User: How can an antibody grip a surface that mixes charged, polar and greasy side chains across helices and loops? That is the problem posed by this site on a ParE-like toxin domain-containing protein from Cedecea sp. NFIX57.

The target is: MPRTNVVEAVPGLTLASPAPPACLSKANRQVMAFREGAHNYCQLKDRRQKGVLKINVGPFWRLFSRNNGESWVLMTHERYDTERKKKR

The starting antibody Fv is: VH: EVQLVQSGAEVKKPGESLKISCQAFGYSSTDLAIEWIRQMPGQGLEWIGLIYVGTSETNYNENFKGQATLSADKSSSTAYLQWSSLKASDTAMYFCARVRFLGGPGRILDYWGQGTMVTVSS VL: DVVMTQTPLSLPVTPGEPASISCTSGQSLLNSFGITLLHWYLQKPGQSPKLLIYKASNRFSGVPDRFSGSGSGTDFTLKISRVEAEDVGVYFCSQQLRSTITFGQGTKLEIK

In silico complex, binder last:
């Protein structure tokens, strides 16, 4: 009997678009590592907001936070680049 | 209110294995993370490891790798600690504790189970 | 692993008087985000530990204001402004700079 291969997002992580299960699993580990104190993030400069953070999830996905890592949104790198450009 | 209920005290002989449980009430399995800590008699606290109950992802204290194994049953919101080949020096009170994340980096242990006394005597 | 050293290990106090407990870490507990990852717990006799202070100086919910935490870098202090009989127990500092949590040895507070 197969154990389900469904990957659920950890608390405080939402998806901007559907992600492959392997990607979501990696994103969960990155949010987990962040909360455990790893420096796996970059703090972005934003004159309008402090606490804008990014975590890379492989080459094609990004975790994005606007609230000092209290919550994270998983998105494609392309969507992230668009969001970042709008803020610049 | 979150409660963590641990399995009962155990008396073991050297070389035996241990499996103790920690069941959470008042909490969903998808946001439950449990840490295990032990306290030897008259001594301080040692962190054993962390498990996310919903994903079964784990982190271990390097000193206990190969001895401690963490597992979980998300349907019952239960975390397990297994300890192989017990020694007399493993005599301790074993605690589970719920992780609370603080917004931003950091985690704390806001609710602790009652403890499971494990006595290993030859 | 980050070594945590507490002093004193035993602290007899007269009720109503202040108490101070020191905790020193082997390396800075200030992470690259500017957050100090030092916490204090109290284990009352026969009980499990309970959180008192998080991130060096923040009182956890329900903790009386006679408890305060201070310090930065590697040197931290827990103060009790007026000790009550219910404050008896062992106080632990802990660090969570990385995945591994380590604790100080504990300070046993007793009533004289």
């Amino acid at each position: 009997m197969p154990r389900t291969n469904v990957v659920e997002a950890v608390p405080g992580l939402t998806l901007a678009s559907p992600a492959p299960p392997a990607c979501l699993s990696k994103a969960n580990r990155q949010v987990m590592a962040f909360r455990e104190g790893a420096h796996n993030y970059c703090q972005l400069k934003d004159r309008r907001q402090k606490g804008v953070l990014k975590i890379n999830v492989g080459p094609f996905w990004r975790l994005f936070s606007r609230n000092n890592g209290e919550s994270w949104v998983l998105m494609t790198h392309e969507r992230y680049d668009t969001e970042r450009k709008k803020k610049r | 209110e979150v409660q963590l209920v641990q399995s009962g005290a155990e008396v073991k002989k050297p070389g035996e294995s241990l499996k103790i449980s920690c069941q959470a009430f008042g909490y969903s399995s998808t946001d439950l993370a449990i840490e295990w800590i032990r306290q030897m008699p008259g001594q301080g606290l040692e962190w054993i490891g962390l498990i996310y109950v919903g994903t079964s992802e784990t982190n271990y204290n390097e000193n206990f790798k190969g001895q401690a194994t963490l597992s979980a049953d998300k349907s019952s919101s239960t975390a397990y600690l297994q300890w192989s080949s017990l020694k007399a020096s493993d005599t301790a009170m074993y605690f589970c504790a719920r992780v609370r994340f603080l917004g931003g980096p950091g985690r704390i242990l806001d609710y602790w189970g009652q403890g499971t006394m494990v006595t290993v005597s030859s | 692993d980050v070594v945590m050293t507490q002093t004193p290990l035993s602290l007899p106090v007269t009720p109503g008087e202040p108490a101070s407990i020191s905790c020193t870490s082997g390396q800075s507990l200030l992470n690259s985000f500017g957050i100090t990852l030092l916490h204090w717990y109290l284990q009352k006799p026969g009980q499990s530990p309970k959180l008192l202070i998080y991130k060096a100086s923040n009182r956890f919910s329900g903790v009386p204001d006679r408890f305060s935490g201070s310090g930065s870098g590697t040197d931290f202090t827990l103060k009790i402004s007026r000790v009550e009989a219910e404050d008896v127990g062992v106080y632990f500092c802990s660090q969570q700079l990385r995945s591994t949590i380590t604790f100080g040895q504990g300070t046993k507070l007793e009533i004289k």

Reply: It must cover nonpolar patches while giving partners to the polar groups it buries. Every structure and outcome here is computed, and none comes from an assay. Numbering runs sequentially along each chain, not by an antibody scheme. The reference is the best design so far, initially this Fv.

User: What do heavy Y52W and light F33S do together?

Reply: The variant ranks far lower. In the reference, heavy Y52 in CDR-H2 rests on target M32, and light F33 in CDR-L1 meets target Y41, L53 and N68. No reliable pose emerges, and either edit could be responsible.

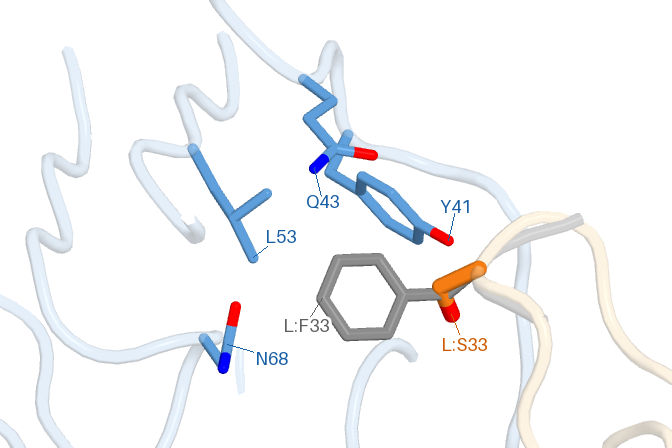
Light F33S overlaid on the reference pose near target Y41, L53 and N68, with the old side chain gray, the new orange and the target blue. These views use one predicted model apiece and draw its polar contacts as dashes; the text follows the consensus of the predictions, so the two can differ.

User: And heavy F101N with light F33Y?

Reply: These are predicted to diminish binding sharply. Heavy F101, in CDR-H3, lies against target R35. Both edits add polarity where phenyl rings made contact, but the pose is uncertain and their effects are inseparable.

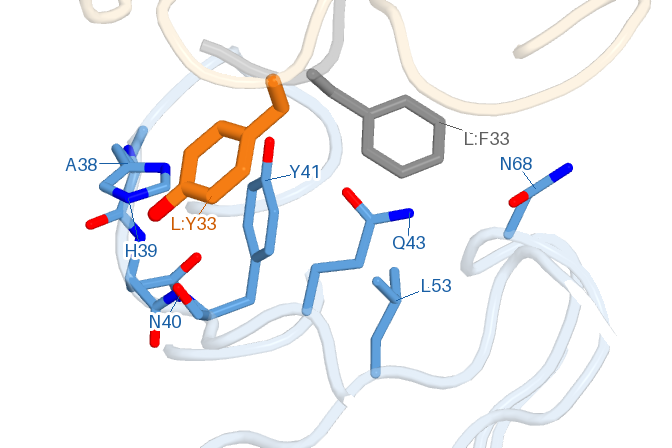
Light F33Y overlaid on the reference pose near target Y41, L53 and N68.

User: What about heavy F101L alone?

Reply: It ranks far lower, with no dependable pose. Leucine stays hydrophobic, so the contact with target R35 may need a flat aromatic face, a common partner for arginine.

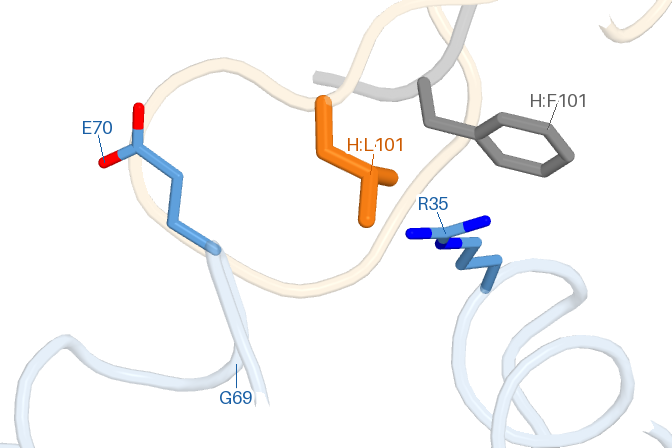
Heavy F101L beside target R35, G69 and E70.

User: Heavy Y52D with light Q96F?

Reply: The pair ranks lower and leaves the pose unresolved. Aspartate seems a poor replacement for a ring against target M32, though light Q96 in CDR-L3, which has no consistent target contact, could also matter.

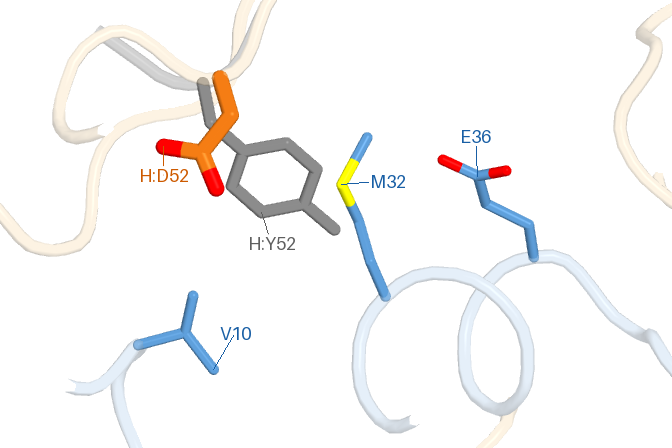
Heavy Y52D overlaid on the reference pose near target V10, M32 and E36.

User: How do heavy L50Y and N59S fare?

Reply: They are predicted to boost binding, and this variant becomes the reference. In CDR-H2, heavy Y50 keeps leucine's packing on target E36 and adds a hydrogen bond, while S59 only grazes E36, giving up asparagine's bond. The tyrosine may take over as donor, though neither edit is isolated.

Elsewhere, heavy Y52 hydrogen-bonds to target R35, light Q96 bonds to R35's backbone, and light S99 trades a bond to E36 for packing. Heavy D31 leaves target P11, and heavy G106 loses its backbone bond with R35.

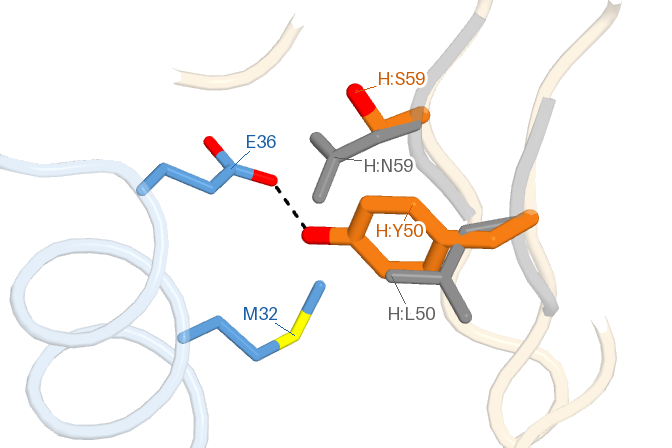
Heavy L50Y and N59S near target M32 and E36, with the old binder overlaid on the new pose.

User: From there, heavy Y52K?

Reply: Predicted binding diminishes greatly, and no clear pose forms. Heavy Y52 now covers target V10, P11 and M32 while bonding to R35. Lysine lacks the ring and could repel that arginine.

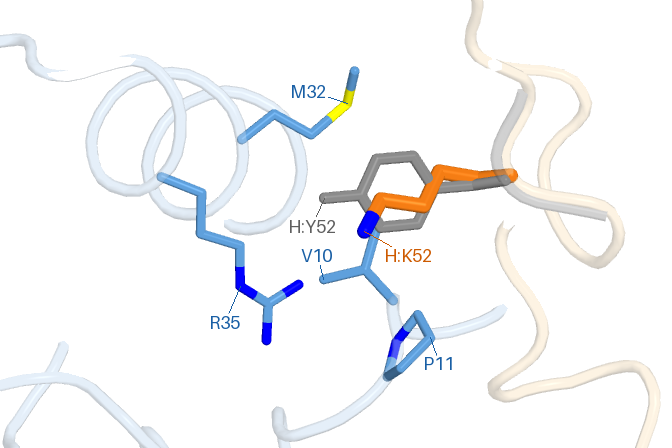
Heavy Y52K overlaid on the reference pose near target V10, P11, M32 and R35.

User: And heavy Y52F?

Reply: This ranks far lower too, without a trustworthy pose. Only the hydroxyl is removed, suggesting that its bond to target R35 matters.

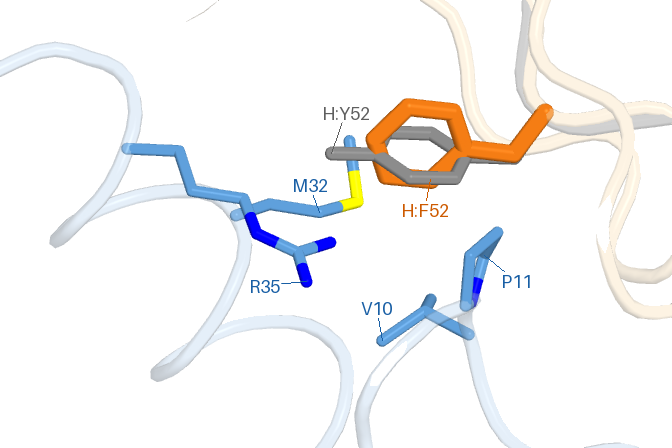
Heavy Y52F overlaid on the reference pose near target V10, P11, M32 and R35.

User: Heavy Y50N with Y52I?

Reply: The variant ranks much lower and cannot be placed reliably. It removes the tyrosines that bond to target E36 and R35, and the shorter replacements probably cannot match their reach or packing.

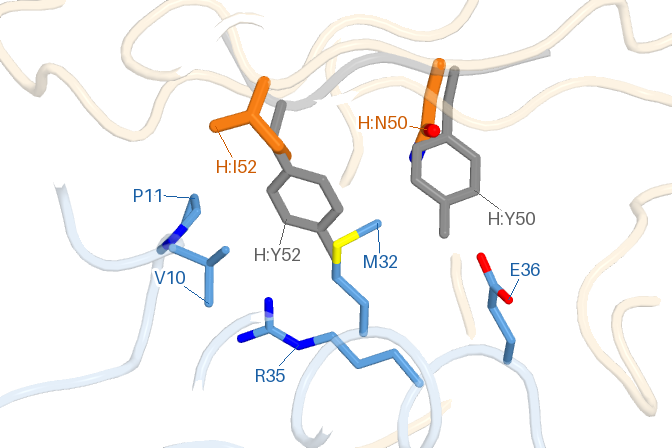
Heavy Y50N and Y52I overlaid on the reference pose near target M32, R35 and E36.

User: What if heavy Y52F comes with heavy G104P?

Reply: That ranks lower, though less severely than Y52F alone. Heavy F52 keeps target P11 and M32 but loses V10 and the R35 bond. In CDR-H3, heavy G104 skims target N67 through E70, and proline skims only N68. Heavy G106 regains its backbone bond with R35, while light Q96 loses its own. Proline may partly compensate by stiffening the loop.

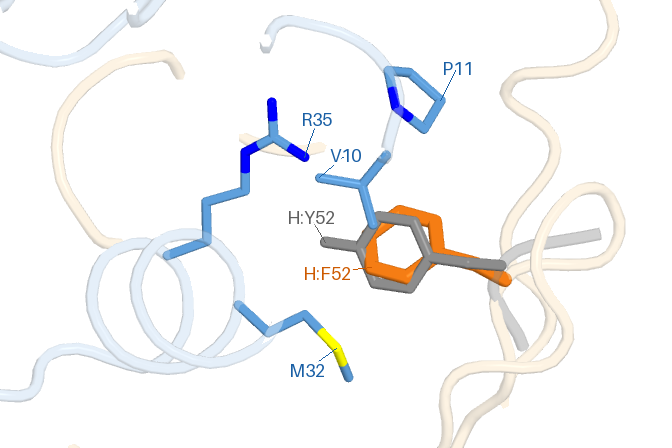
Heavy Y52F beside target V10, P11, M32 and R35.

User: Heavy Y52W with light F33G?

Reply: A large drop in binding is predicted, with the pose unsettled. Glycine removes the ring lying on target F34, Y41 and L53, and tryptophan lacks the hydroxyl that meets target R35. Either could be costly.

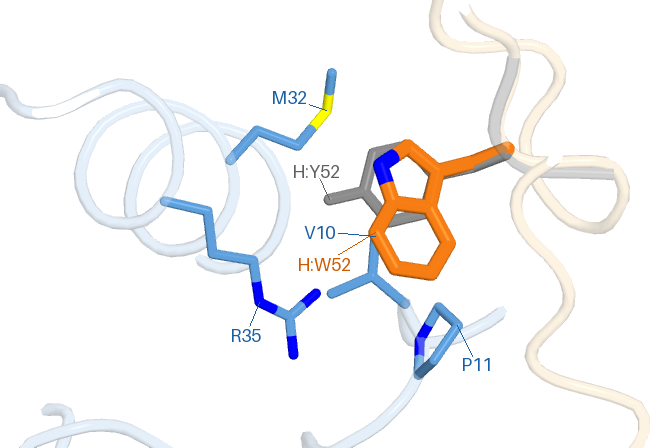
Heavy Y52W overlaid on the reference pose near target V10, P11, M32 and R35.

User: What does heavy Y52S do?

Reply: It ranks far lower and yields no firm pose. Serine has a hydroxyl, but is presumably too short to reach target R35 or cover V10, P11 and M32.

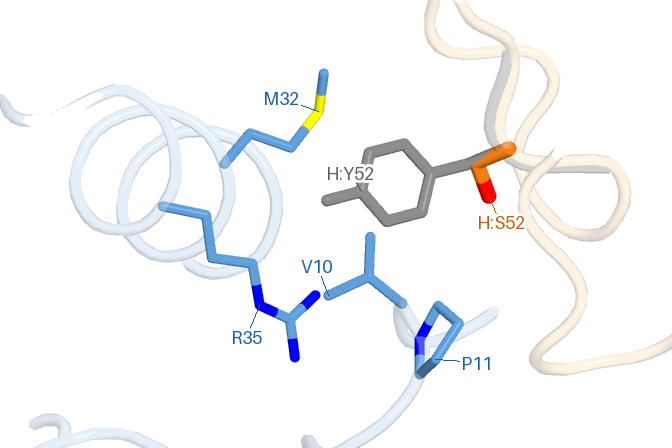
Heavy Y52S overlaid on the reference pose near target V10, P11, M32 and R35.

User: Heavy Y52F with T55R?

Reply: They are predicted to diminish binding heavily. Heavy T55, in CDR-H2, touches target E8, which arginine could in principle pair with. No convincing pose supports that, and Y52F alone already brings a large loss.

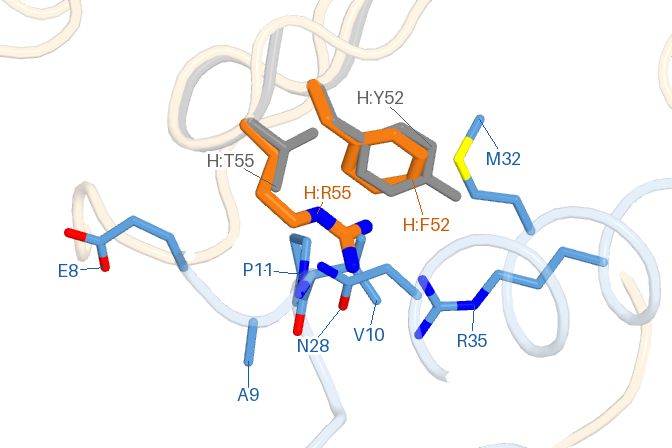
Heavy Y52F and T55R overlaid on the reference pose near target E8, V10, M32 and R35.

User: How about heavy F101D?

Reply: It ranks lower. The packing on target R35 disappears, and aspartate merely brushes target E70 without forming a salt bridge to R35. The contacts do not explain why it fares less badly than leucine did against the earlier reference.

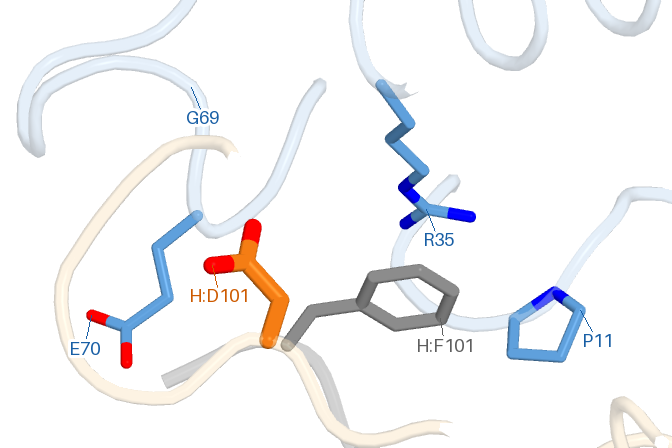
Heavy F101D beside target R35, G69 and E70.

User: And light S99K?

Reply: This is predicted to boost binding greatly, making it the new reference. Like serine, this CDR-L3 lysine rests against target E36 and bonds to it backbone to backbone. Heavy T55 gains contact with target V10. A positive charge near E36 may help, but no salt bridge appears, so the size of the gain is unexplained.

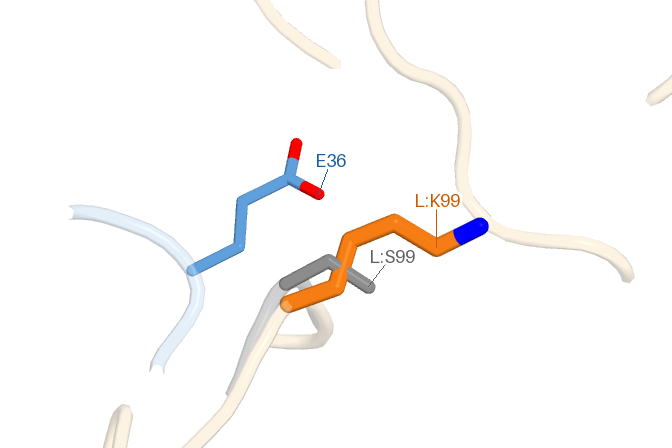
Light S99K beside target E36.

User: Heavy G104E on that reference?

Reply: The variant ranks far lower, with no credible pose. Glycine only skirts target N67 through E70, and glutamate might crowd that loop or repel E70.

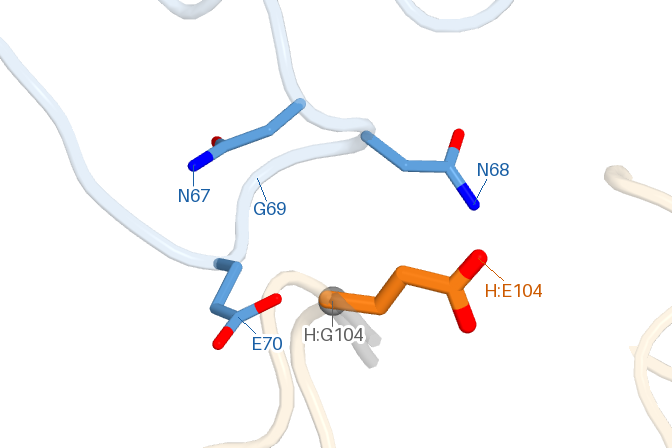
Heavy G104E overlaid on the reference pose near target N67, N68, G69 and E70.

User: Heavy G104S with light F33M?

Reply: The ranking is about level, so the reference stays. Heavy S104 touches target F34 and G69 and bonds to G69's backbone. Light M33 preserves the ring's contacts with target F34, Y41, L53 and N68, and light I35 reaches N68. Both edits seem tolerated, though a gain could mask a loss.

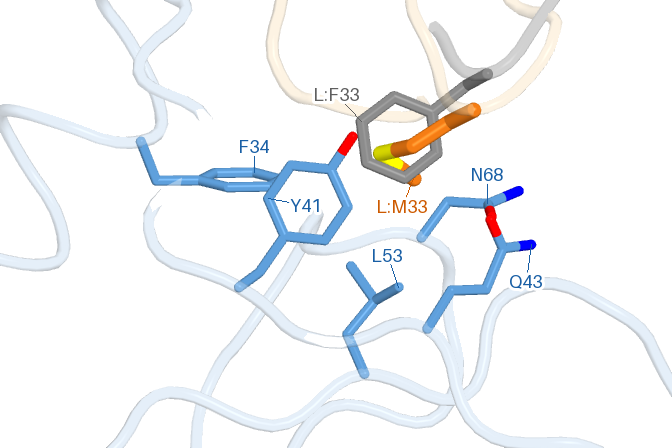
Light F33M beside target F34, Y41, L53 and N68.

User: Heavy A33W with Y50L?

Reply: These rank much lower, leaving the pose in doubt. Heavy Y50 contacts target M32 and bonds to E36, a bond leucine cannot make. Tryptophan may also crowd CDR-H1, where alanine lightly touches target P11.

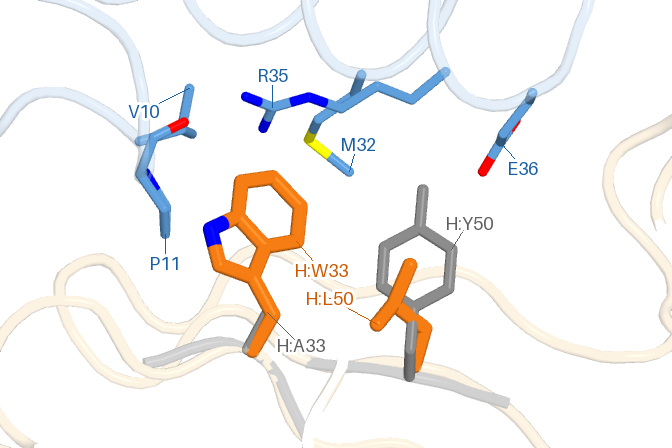
Heavy A33W and Y50L overlaid on the reference pose near target P11, M32 and E36.

User: What about heavy L32Y with T55S?

Reply: The pair ranks higher and is carried forward. Heavy Y32 in CDR-H1, like leucine, hardly meets target P11. Heavy S55 keeps target E8 but releases V10, while heavy E57 gains packing on V10 and N28 and a bond to N28. Heavy G103 loses its backbone bond to target E70. The loops may settle differently, but neither edit can be credited alone.

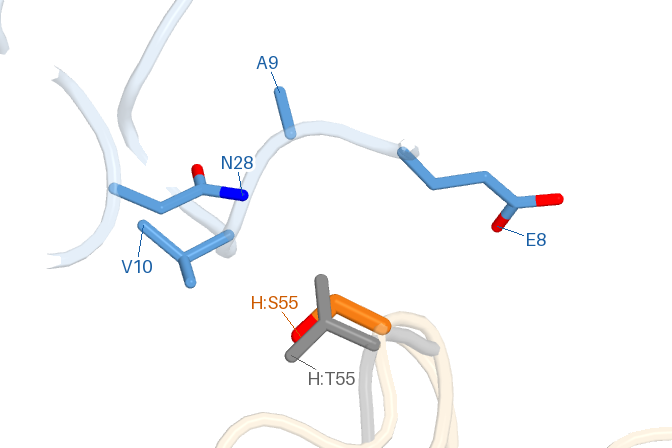
Heavy T55S beside target E8, A9, V10 and N28.

User: Which design is best overall?

Reply: That latest variant, which ranks far higher than the start and has a confidently predicted interface. It carries heavy L32Y, L50Y, T55S and N59S, plus light S99K.

Its sequence is: VH: EVQLVQSGAEVKKPGESLKISCQAFGYSSTDYAIEWIRQMPGQGLEWIGYIYVGSSETSYNENFKGQATLSADKSSSTAYLQWSSLKASDTAMYFCARVRFLGGPGRILDYWGQGTMVTVSS VL: DVVMTQTPLSLPVTPGEPASISCTSGQSLLNSFGITLLHWYLQKPGQSPKLLIYKASNRFSGVPDRFSGSGSGTDFTLKISRVEAEDVGVYFCSQQLRKTITFGQGTKLEIK

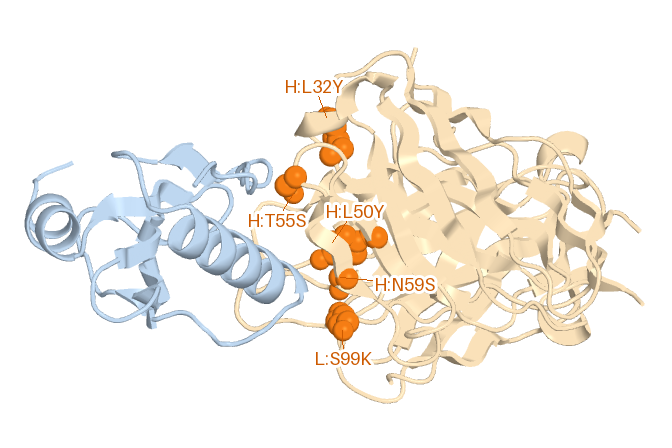
The final complex, target pale blue and binder pale orange, with side chains that differ from the start as orange spheres.

User: What does this target want from a binder?

Reply: The predictions favor a grip centred on target M32, R35 and E36, using tyrosines that both pack and hydrogen-bond. Heavy Y52 covers V10, P11 and M32 and bonds to R35, while heavy Y50 bonds to E36. They also favor phenylalanine at heavy 101 against R35, and lysine at light 99 beside E36.

Light 33 appears to suit a sizeable nonpolar side chain against target F34, Y41 and L53. Polar partners complete the modelled interface: heavy S59 with target E36, heavy E57 with N28, heavy framework K74 with E8, light S32 with Y41, and the heavy G106 backbone with R35.

The predictions argue against replacing heavy Y52, even with phenylalanine, removing the ring at heavy 101, or putting glutamate at heavy 104. Shrinking heavy Y50 or light F33 also looks risky, though that evidence comes only from paired edits.